User: The target is a TetR transcriptional regulator from Burkholderiales.

Target sequence: MARPRTFDEDVVIARAAEVFGRIGYNACSVDDLVEATALHRGSLYKAFGSKRGLFERVLDQALVGEWYRDPAVLDLLITALRELAPTDLPIAARCRDALQAYGEHAAELLGARLLDHLPTHDSNKE

Starting binder: FVIRLNARLRYIYYVVVDYYLRHGPGEDAPFVRMFFEFAKNGNREKAFDEGDDLLRRIRRAERAQ

Computed backbone of the complex, before any changes:
């Protein structure tokens, strides 16, 4: 049973992360976020400021610990690099800091994740 | 305030104004109002969010023609 006056920001951020990772940042509408998080538009704006603000919170929660071991986090980082970092200096800095902390093989890490999206020959056995 | 908008937001503003002046806002009325309120109040990021959603609605409506 949902609580009427409160929502857990961590749960909301996790639901948003799933949508952003699946369909990307620019393709994700505010309508999509309302549906996925079950928050009204006003509540989203009050809690997070904007779609960009929510994505920033998604990145902050994702890029912790051994984030490089989580394929979902790699997908979010790839989304951020492709869609936001070219024009968004704070997002670019966050991405840079995470990748520099990982080290000189960061490009290989991301490249391997991108290639993992290719279907295998075994997909035809279904 | 239109002159102070960046190029992308200014583009969205003119597309939204042109479309809804010609067609009326219909079911989009609350979203159109929210967009203009955010744009006029300098809430740039919220204006982007609502404006982008309105562009999606406009494009969908135009493809249904």
């Amino acid at each position: 049973m949902a609580r009427p006056r409160t929502f857990d920001e961590d749960v909301v951020i996790a639901r948003a992360a799933e949508v952003f990772g699946r369909i990307g940042y620019n393709a994700c509408s505010v309508d999509d976020l309302v549906e996925a998080t079950a928050l009204h538009r006003g509540s989203l704006y009050k809690a997070f400021g904007s779609k960009r603000g929510l994505f920033e919170r998604v990145l902050d929660q994702a890029l912790v610990g051994e984030w490089y071991r989580d394929p979902a986090v790699l997908d979010l980082l790839i989304t951020a690099l492709r869609e936001l970092a070219p024009t968004d200096l704070p997002i670019a800095a966050r991405c840079r800091d995470a990748l520099q902390a990982y080290g000189e093989h960061a490009a290989e890490l991301l490249g391997a994740r991108l290639l993992d999206h290719l279907p295998t020959h075994d997909s035809n056995k279904e | 305030f239109v002159i102070r908008l960046n190029a992308r937001l200014r583009y969205i503003y003119y597309v939204v104004v042109d479309y809804y002046l010609r067609h009326g806002p219909g079911e989009d009325a609350p979203f159109v109002r929210m967009f203009f309120e955010f744009a006029k109040n300098g809430n740039r990021e919220k204006a982007f969010d609502e404006g982008d959603d309105l562009l999606r609605r406009i494009r969908r409506a135009e493809r249904a023609q």

Model: All structures and effects on binding here are computed predictions, not measurements.

User: Would mutating the binder's Lys46 to Gln hurt how it sticks to the target?

Model: No, it is predicted to help. On the binder's third helix, Lys46 rests against target Tyr45 and Gly49. Glutamine keeps both contacts and adds a hydrogen bond to the Gly49 backbone, which plausibly explains the gain. This design becomes the template for further mutations.

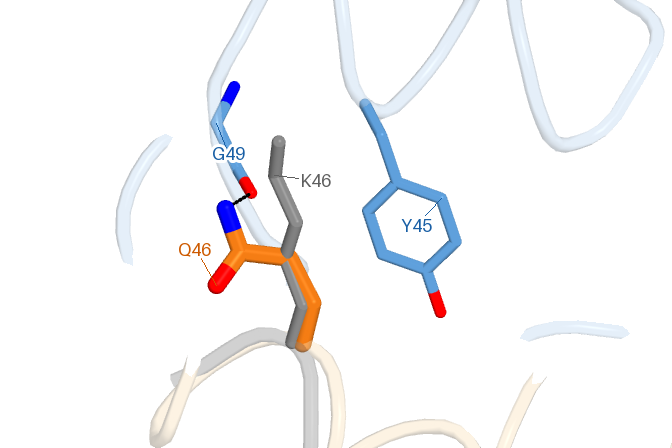
Lys46 to Gln beside target Tyr45 and Gly49, with the old side chain gray, the new one orange and target residues blue. In every panel, a dashed line is a polar contact in that particular model; the discussion ignores those that don't recur across predictions.

User: What would you expect from Asp49 to Ser with Asp53 to Glu?

Model: Much weaker predicted binding. In the template, these third-helix aspartates hydrogen-bond to the target backbone, Asp49 at Lys51 and Asp53 at Val30 and Asp31. Asp53 also forms a salt bridge with target Arg41. The variant has no reliable placement, perhaps because those bonds need aspartate's reach, though either mutation could be responsible.

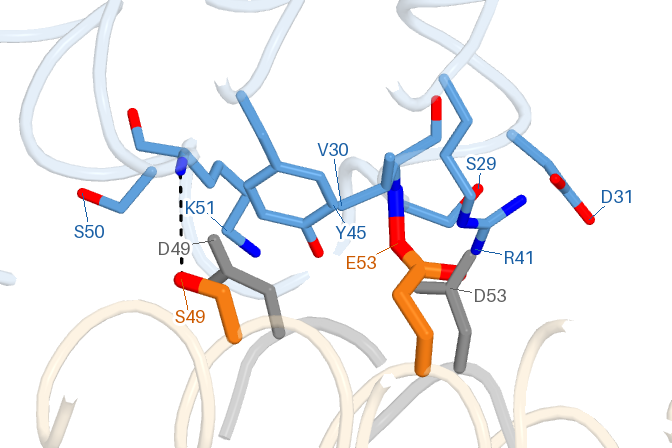
Asp49 to Ser and Asp53 to Glu, with target Val30, Asp31, Arg41 and Lys51.

User: Does Glu50 to Asp sacrifice binding strength?

Model: Yes, a large loss is predicted. Binder Glu50 forms a salt bridge with target Arg41, hydrogen-bonds to target Tyr45 and lies against both. Aspartate keeps the polar bonds but loses the Arg41 packing, while binder Gln46 stops packing against target Gly49. The shorter side chain may strain the fit, but these small changes hardly explain so large a drop.

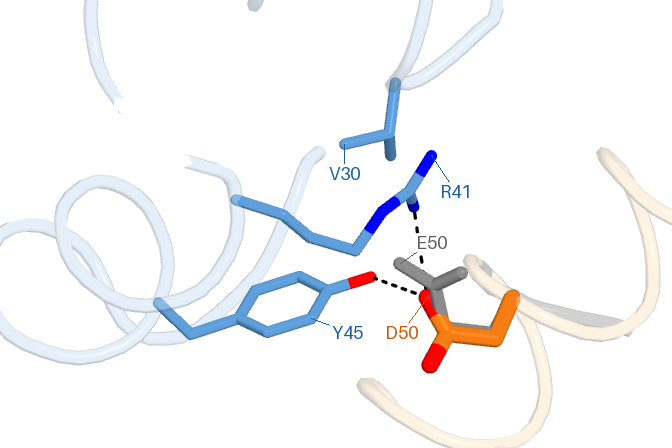
Glu50 to Asp, with target Val30, Arg41 and Tyr45.

User: Does the Phe31 to Tyr design bind more tightly than the template?

Model: No, predicted binding is essentially unchanged. Either ring, on the binder's second helix, leans on target Arg41, and the added hydroxyl finds no partner. The template keeps Phe31.

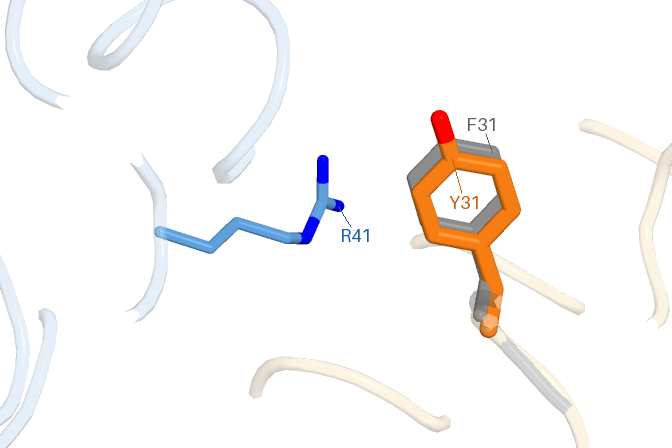
Phe31 to Tyr beside target Arg41.

User: Would Ile3 to His hurt binding?

Model: No, no real effect is expected. Neither side chain makes lasting contact with the target from this binder loop, and the template stays as it is.

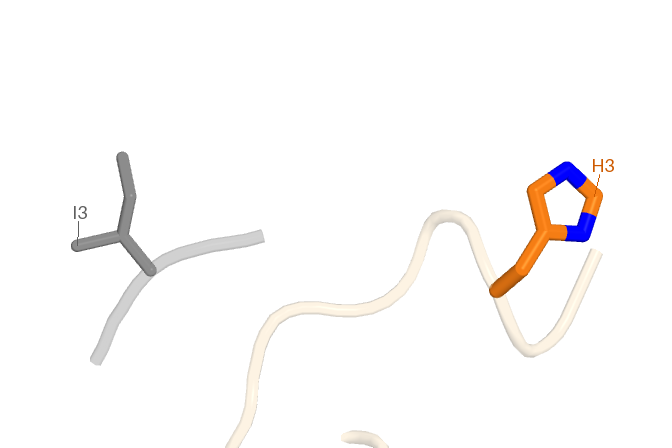
Ile3 to His, with the old binder laid onto the new pose.

User: What should Gln46 to Glu with Glu50 to Lys do to binding, if anything?

Model: They are predicted to weaken it greatly, leaving no dependable bound structure. Lysine puts a positive charge where the binder paired with target Arg41, and glutamate lacks the amide that probably bonds to target Gly49. Either could contribute.

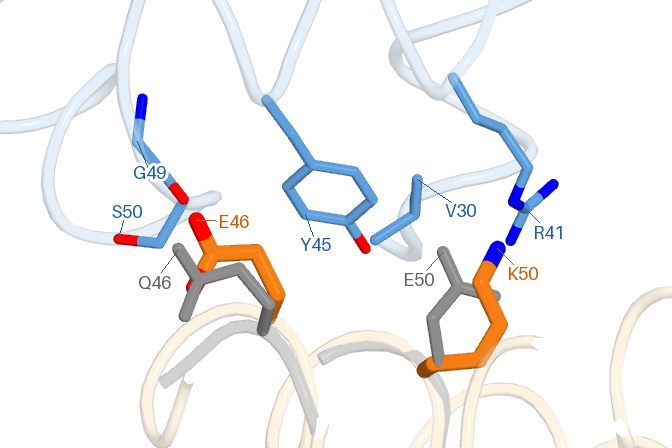
Gln46 to Glu and Glu50 to Lys, laid onto the template's pose near target Arg41, Tyr45 and Gly49.

User: Does Asp49 to Tyr with Arg57 to Asn sacrifice strength?

Model: Yes, predicted strength falls sharply, and the binder's position becomes uncertain. Tyrosine may be too bulky for the spot Asp49 occupies among target Val30, Tyr45 and Lys51. Neutral asparagine cannot reproduce Arg57's salt bridge with target Asp31. The two effects cannot be separated here.

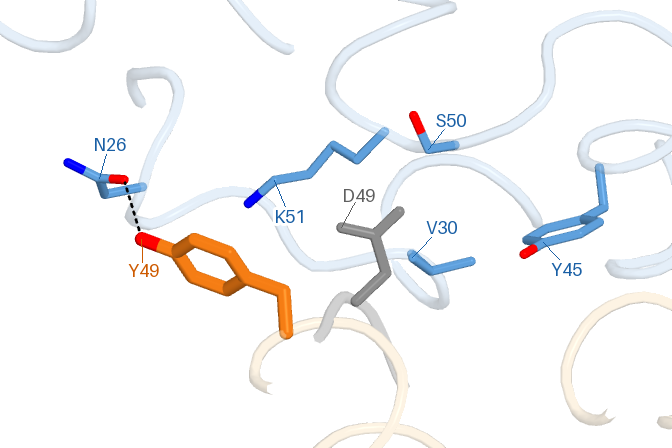
Asp49 to Tyr, with target Val30, Tyr45 and Lys51.

User: Does the design with Asp53 to Ala and Arg57 to Met bind more tightly?

Model: No, modelled binding is far weaker, with no trustworthy arrangement of the complex. In the template, these residues pair with target Arg41 and Asp31, respectively. Nonpolar replacements can supply neither those salt bridges nor Asp53's hydrogen bonds to the target backbone, a likely reason for the loss.

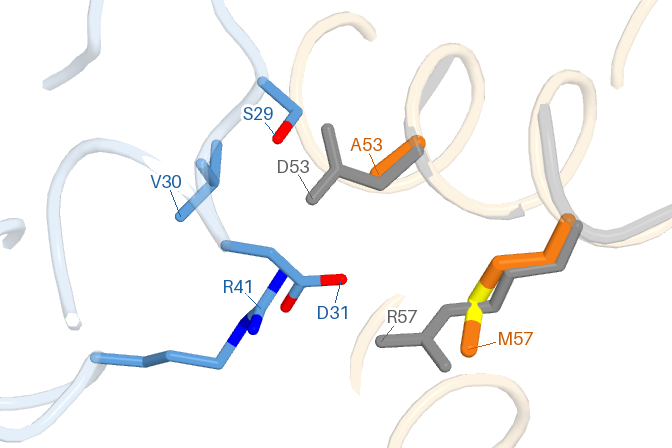
Asp53 to Ala and Arg57 to Met, laid onto the template's pose near target Val30, Asp31 and Arg41.

User: Would Asp49 to Ser with Arg57 to Tyr hurt the binder's hold?

Model: Yes, it is predicted to hurt badly, and the new contacts are too uncertain to read. Serine may fall short of the target Lys51 backbone that Asp49 reaches, while tyrosine lacks Arg57's positive charge for target Asp31.

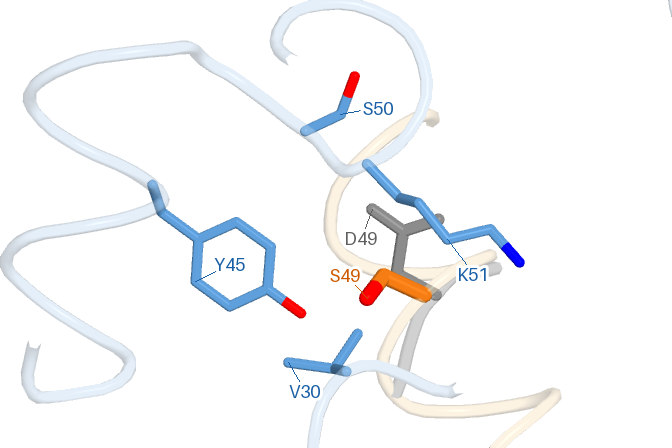
Asp49 to Ser, laid onto the template's pose near target Val30, Tyr45 and Lys51.

User: What do you expect from Gln46 to Leu with Arg56 to Ile?

Model: I expect much weaker binding, with no clear docking position. Both original residues hydrogen-bond to backbone in target loops, Gln46 at Gly49 and Arg56 at Asn26 and Ala27. Hydrocarbon side chains cannot do that, which suggests that at least one of these sites needs a polar partner.

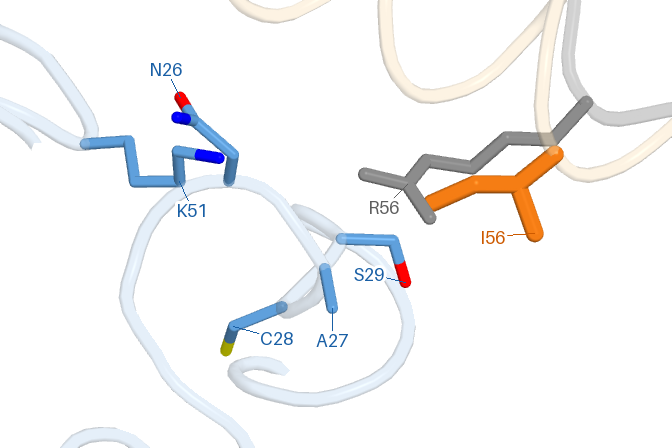
Arg56 to Ile, with target Asn26, Ala27 and Ser29.

User: Does Asp49 to Ala alone cost binding strength?

Model: Yes, a great deal in the prediction, which no longer places the binder reliably. Alanine removes the carboxylate that bonds to the target Lys51 backbone and offers less surface to target Val30 and Tyr45. This single mutation shows that binder position 49 matters in its own right.

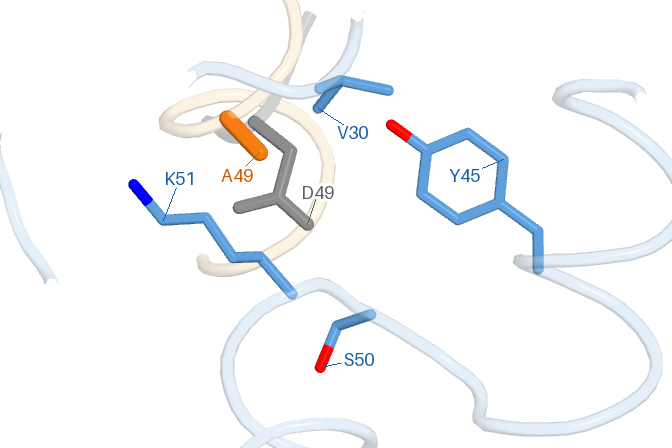
Asp49 to Ala, with target Val30, Tyr45, Ser50 and Lys51.

User: With Leu21 to Gly and Phe31 to Leu, does the binder hold more tightly than the template?

Model: Yes, it is predicted to bind more tightly. Position 21, on the binder's first helix, has no persistent target contact before or after. Leu31 lies against target Arg41, as phenylalanine did. Binder Met34 gains contact with target Tyr45, while binder Glu50 stops packing against Arg41 but keeps its salt bridge. A smaller residue at 31 may let this patch resettle, but neither mutation can take sole credit. Both enter the template.

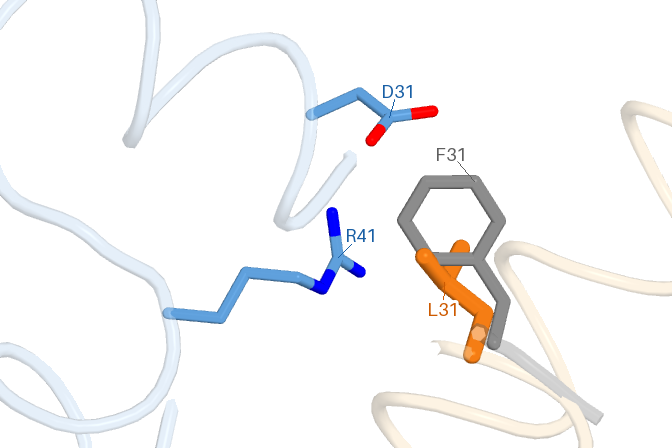
Phe31 to Leu, with target Asp31 and Arg41.

User: Would Gln46 to Met with Glu50 to Ile hurt binding?

Model: Yes, severely, according to the prediction, and no convincing complex forms. These nonpolar side chains cannot replace Gln46's hydrogen bond to target Gly49 or Glu50's bonds to target Arg41 and Tyr45. Hydrophobic bulk apparently does not compensate.

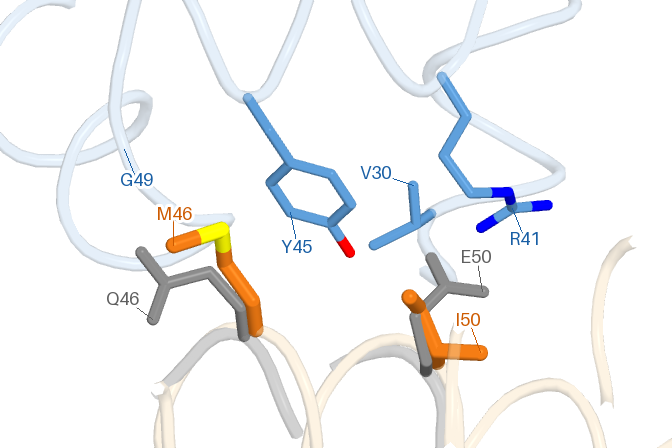
Gln46 to Met and Glu50 to Ile, with target Arg41, Tyr45 and Gly49.

User: What would Asp52 to Glu with Asp53 to Arg do?

Model: Binding is expected to weaken greatly, and the bound arrangement is unresolved. Binder Asp52 only grazes target Asn26, whereas Asp53 engages the target backbone and Arg41. An arginine at 53 could repel target Arg41 and cannot accept those hydrogen bonds, making it the likelier cause, though it is not tested alone.

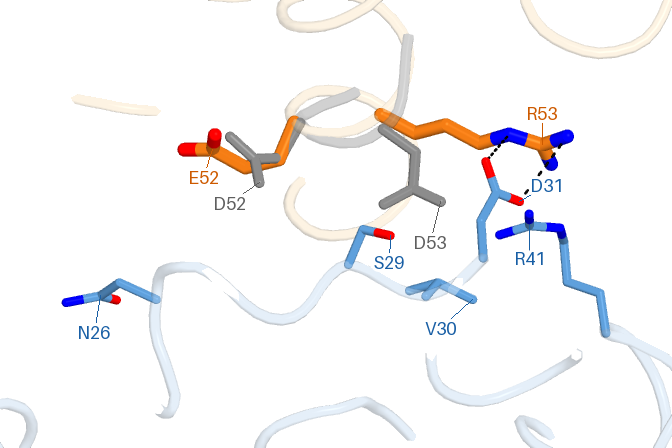
Asp52 to Glu and Asp53 to Arg, with target Asn26, Val30, Asp31 and Arg41.

User: Does Glu50 to Leu with Arg56 to Ile sacrifice strength?

Model: Yes, the computed loss is large, and the binder finds no dependable position. Leucine cannot form Glu50's polar bonds with target Arg41 and Tyr45, nor isoleucine Arg56's with target Asn26 and Ala27. Both losses may matter.

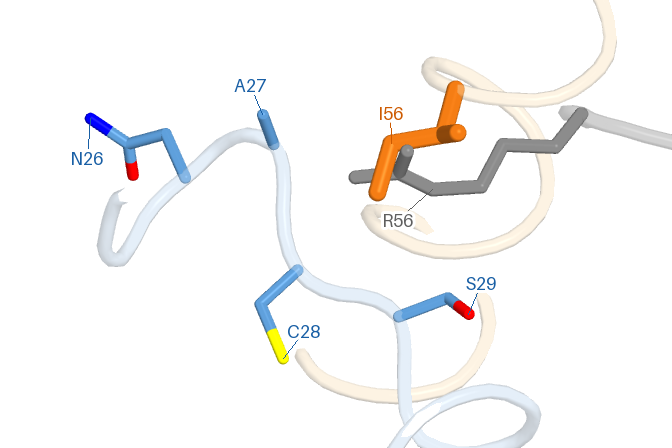
Arg56 to Ile, with target Asn26, Ala27, Cys28 and Ser29.

User: Does the Glu50 to Ala design bind more tightly than the template?

Model: No, predicted binding is far weaker. Alanine merely brushes target Tyr45, losing the hydrogen bond to it and the salt bridge to target Arg41. Binder Asp53 trades packing against target Ser29 for Asp31, and binder Glu45 gains contact with target Arg52, apparently without making up the loss. Since aspartate also fares poorly, position 50 seems to need both glutamate's charge and its length.

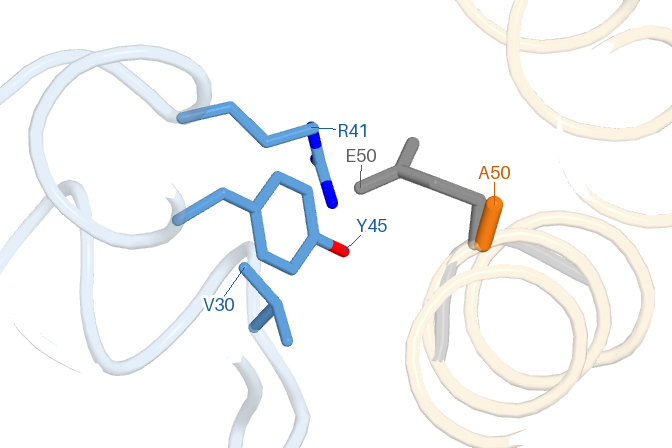
Glu50 to Ala, with target Val30, Arg41 and Tyr45.

User: Would Ile3 to His with Phe48 to Glu hurt how the binder sticks?

Model: No, it is predicted to help, and both mutations join the template. Neither the binder's loop position 3 nor its third-helix position 48 touches the target consistently, before or after. Binder Arg56 even loses its hydrogen bond to target Ala27, so the contacts do not explain the gain. His3 alone makes little difference on an earlier template, which points tentatively to Glu48 or the combination.

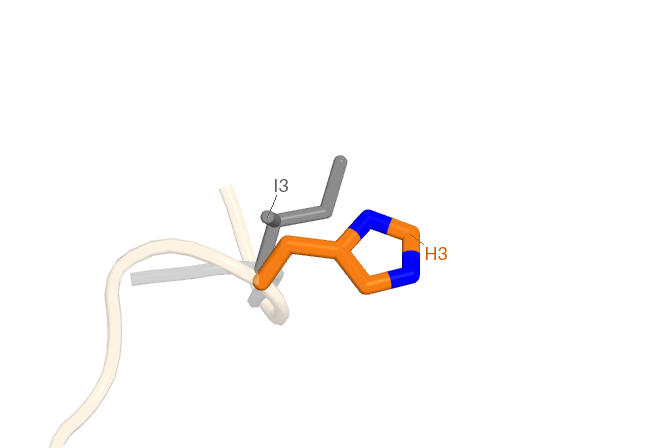
Ile3 to His, with no target residue close enough to draw.

User: Which design is best overall, and what does this target want from a binder?

Model: The current template is best, with far better predicted binding than the start and a confidently modelled interface. It carries Ile3 to His, Leu21 to Gly, Phe31 to Leu, Lys46 to Gln and Phe48 to Glu.

Final binder: FVHRLNARLRYIYYVVVDYYGRHGPGEDAPLVRMFFEFAKNGNREQAEDEGDDLLRRIRRAERAQ

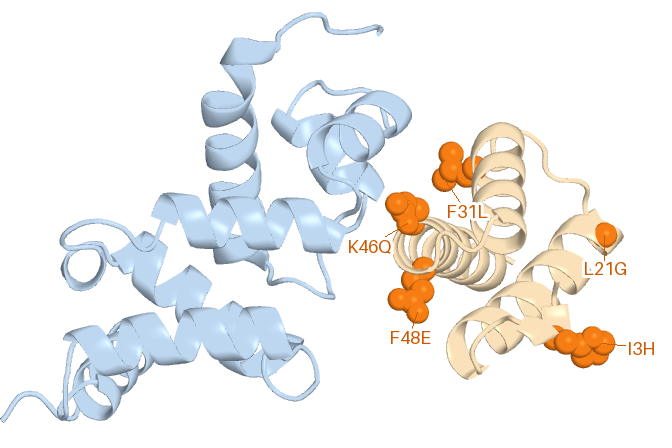
The whole final complex, with the target pale blue, the binder pale orange and side chains that differ from the start as orange spheres.

The predictions favor a polar face on the binder's third helix, built around three acids. Asp49 bonds to the target Lys51 backbone, Glu50 to target Arg41 and Tyr45, and Asp53 to target Arg41 and the backbone of Val30 and Asp31. Around them, binder Gln46 and Arg56 offer hydrogen bonds to target loops, and Arg57 pairs with target Asp31. Single mutations support the choices at 46, 49 and 50, while the evidence at 53, 56 and 57 comes only from paired mutations.

On the binder's second helix, hydrophobic Leu31, Met34 and Phe38 cover target Arg41 and Tyr45, and position 31 also accommodates aromatic rings. The predictions argue against resizing or neutralizing the three acids, replacing them with positive charges beside target Arg41, or trading the third helix's polar contacts for hydrophobic ones.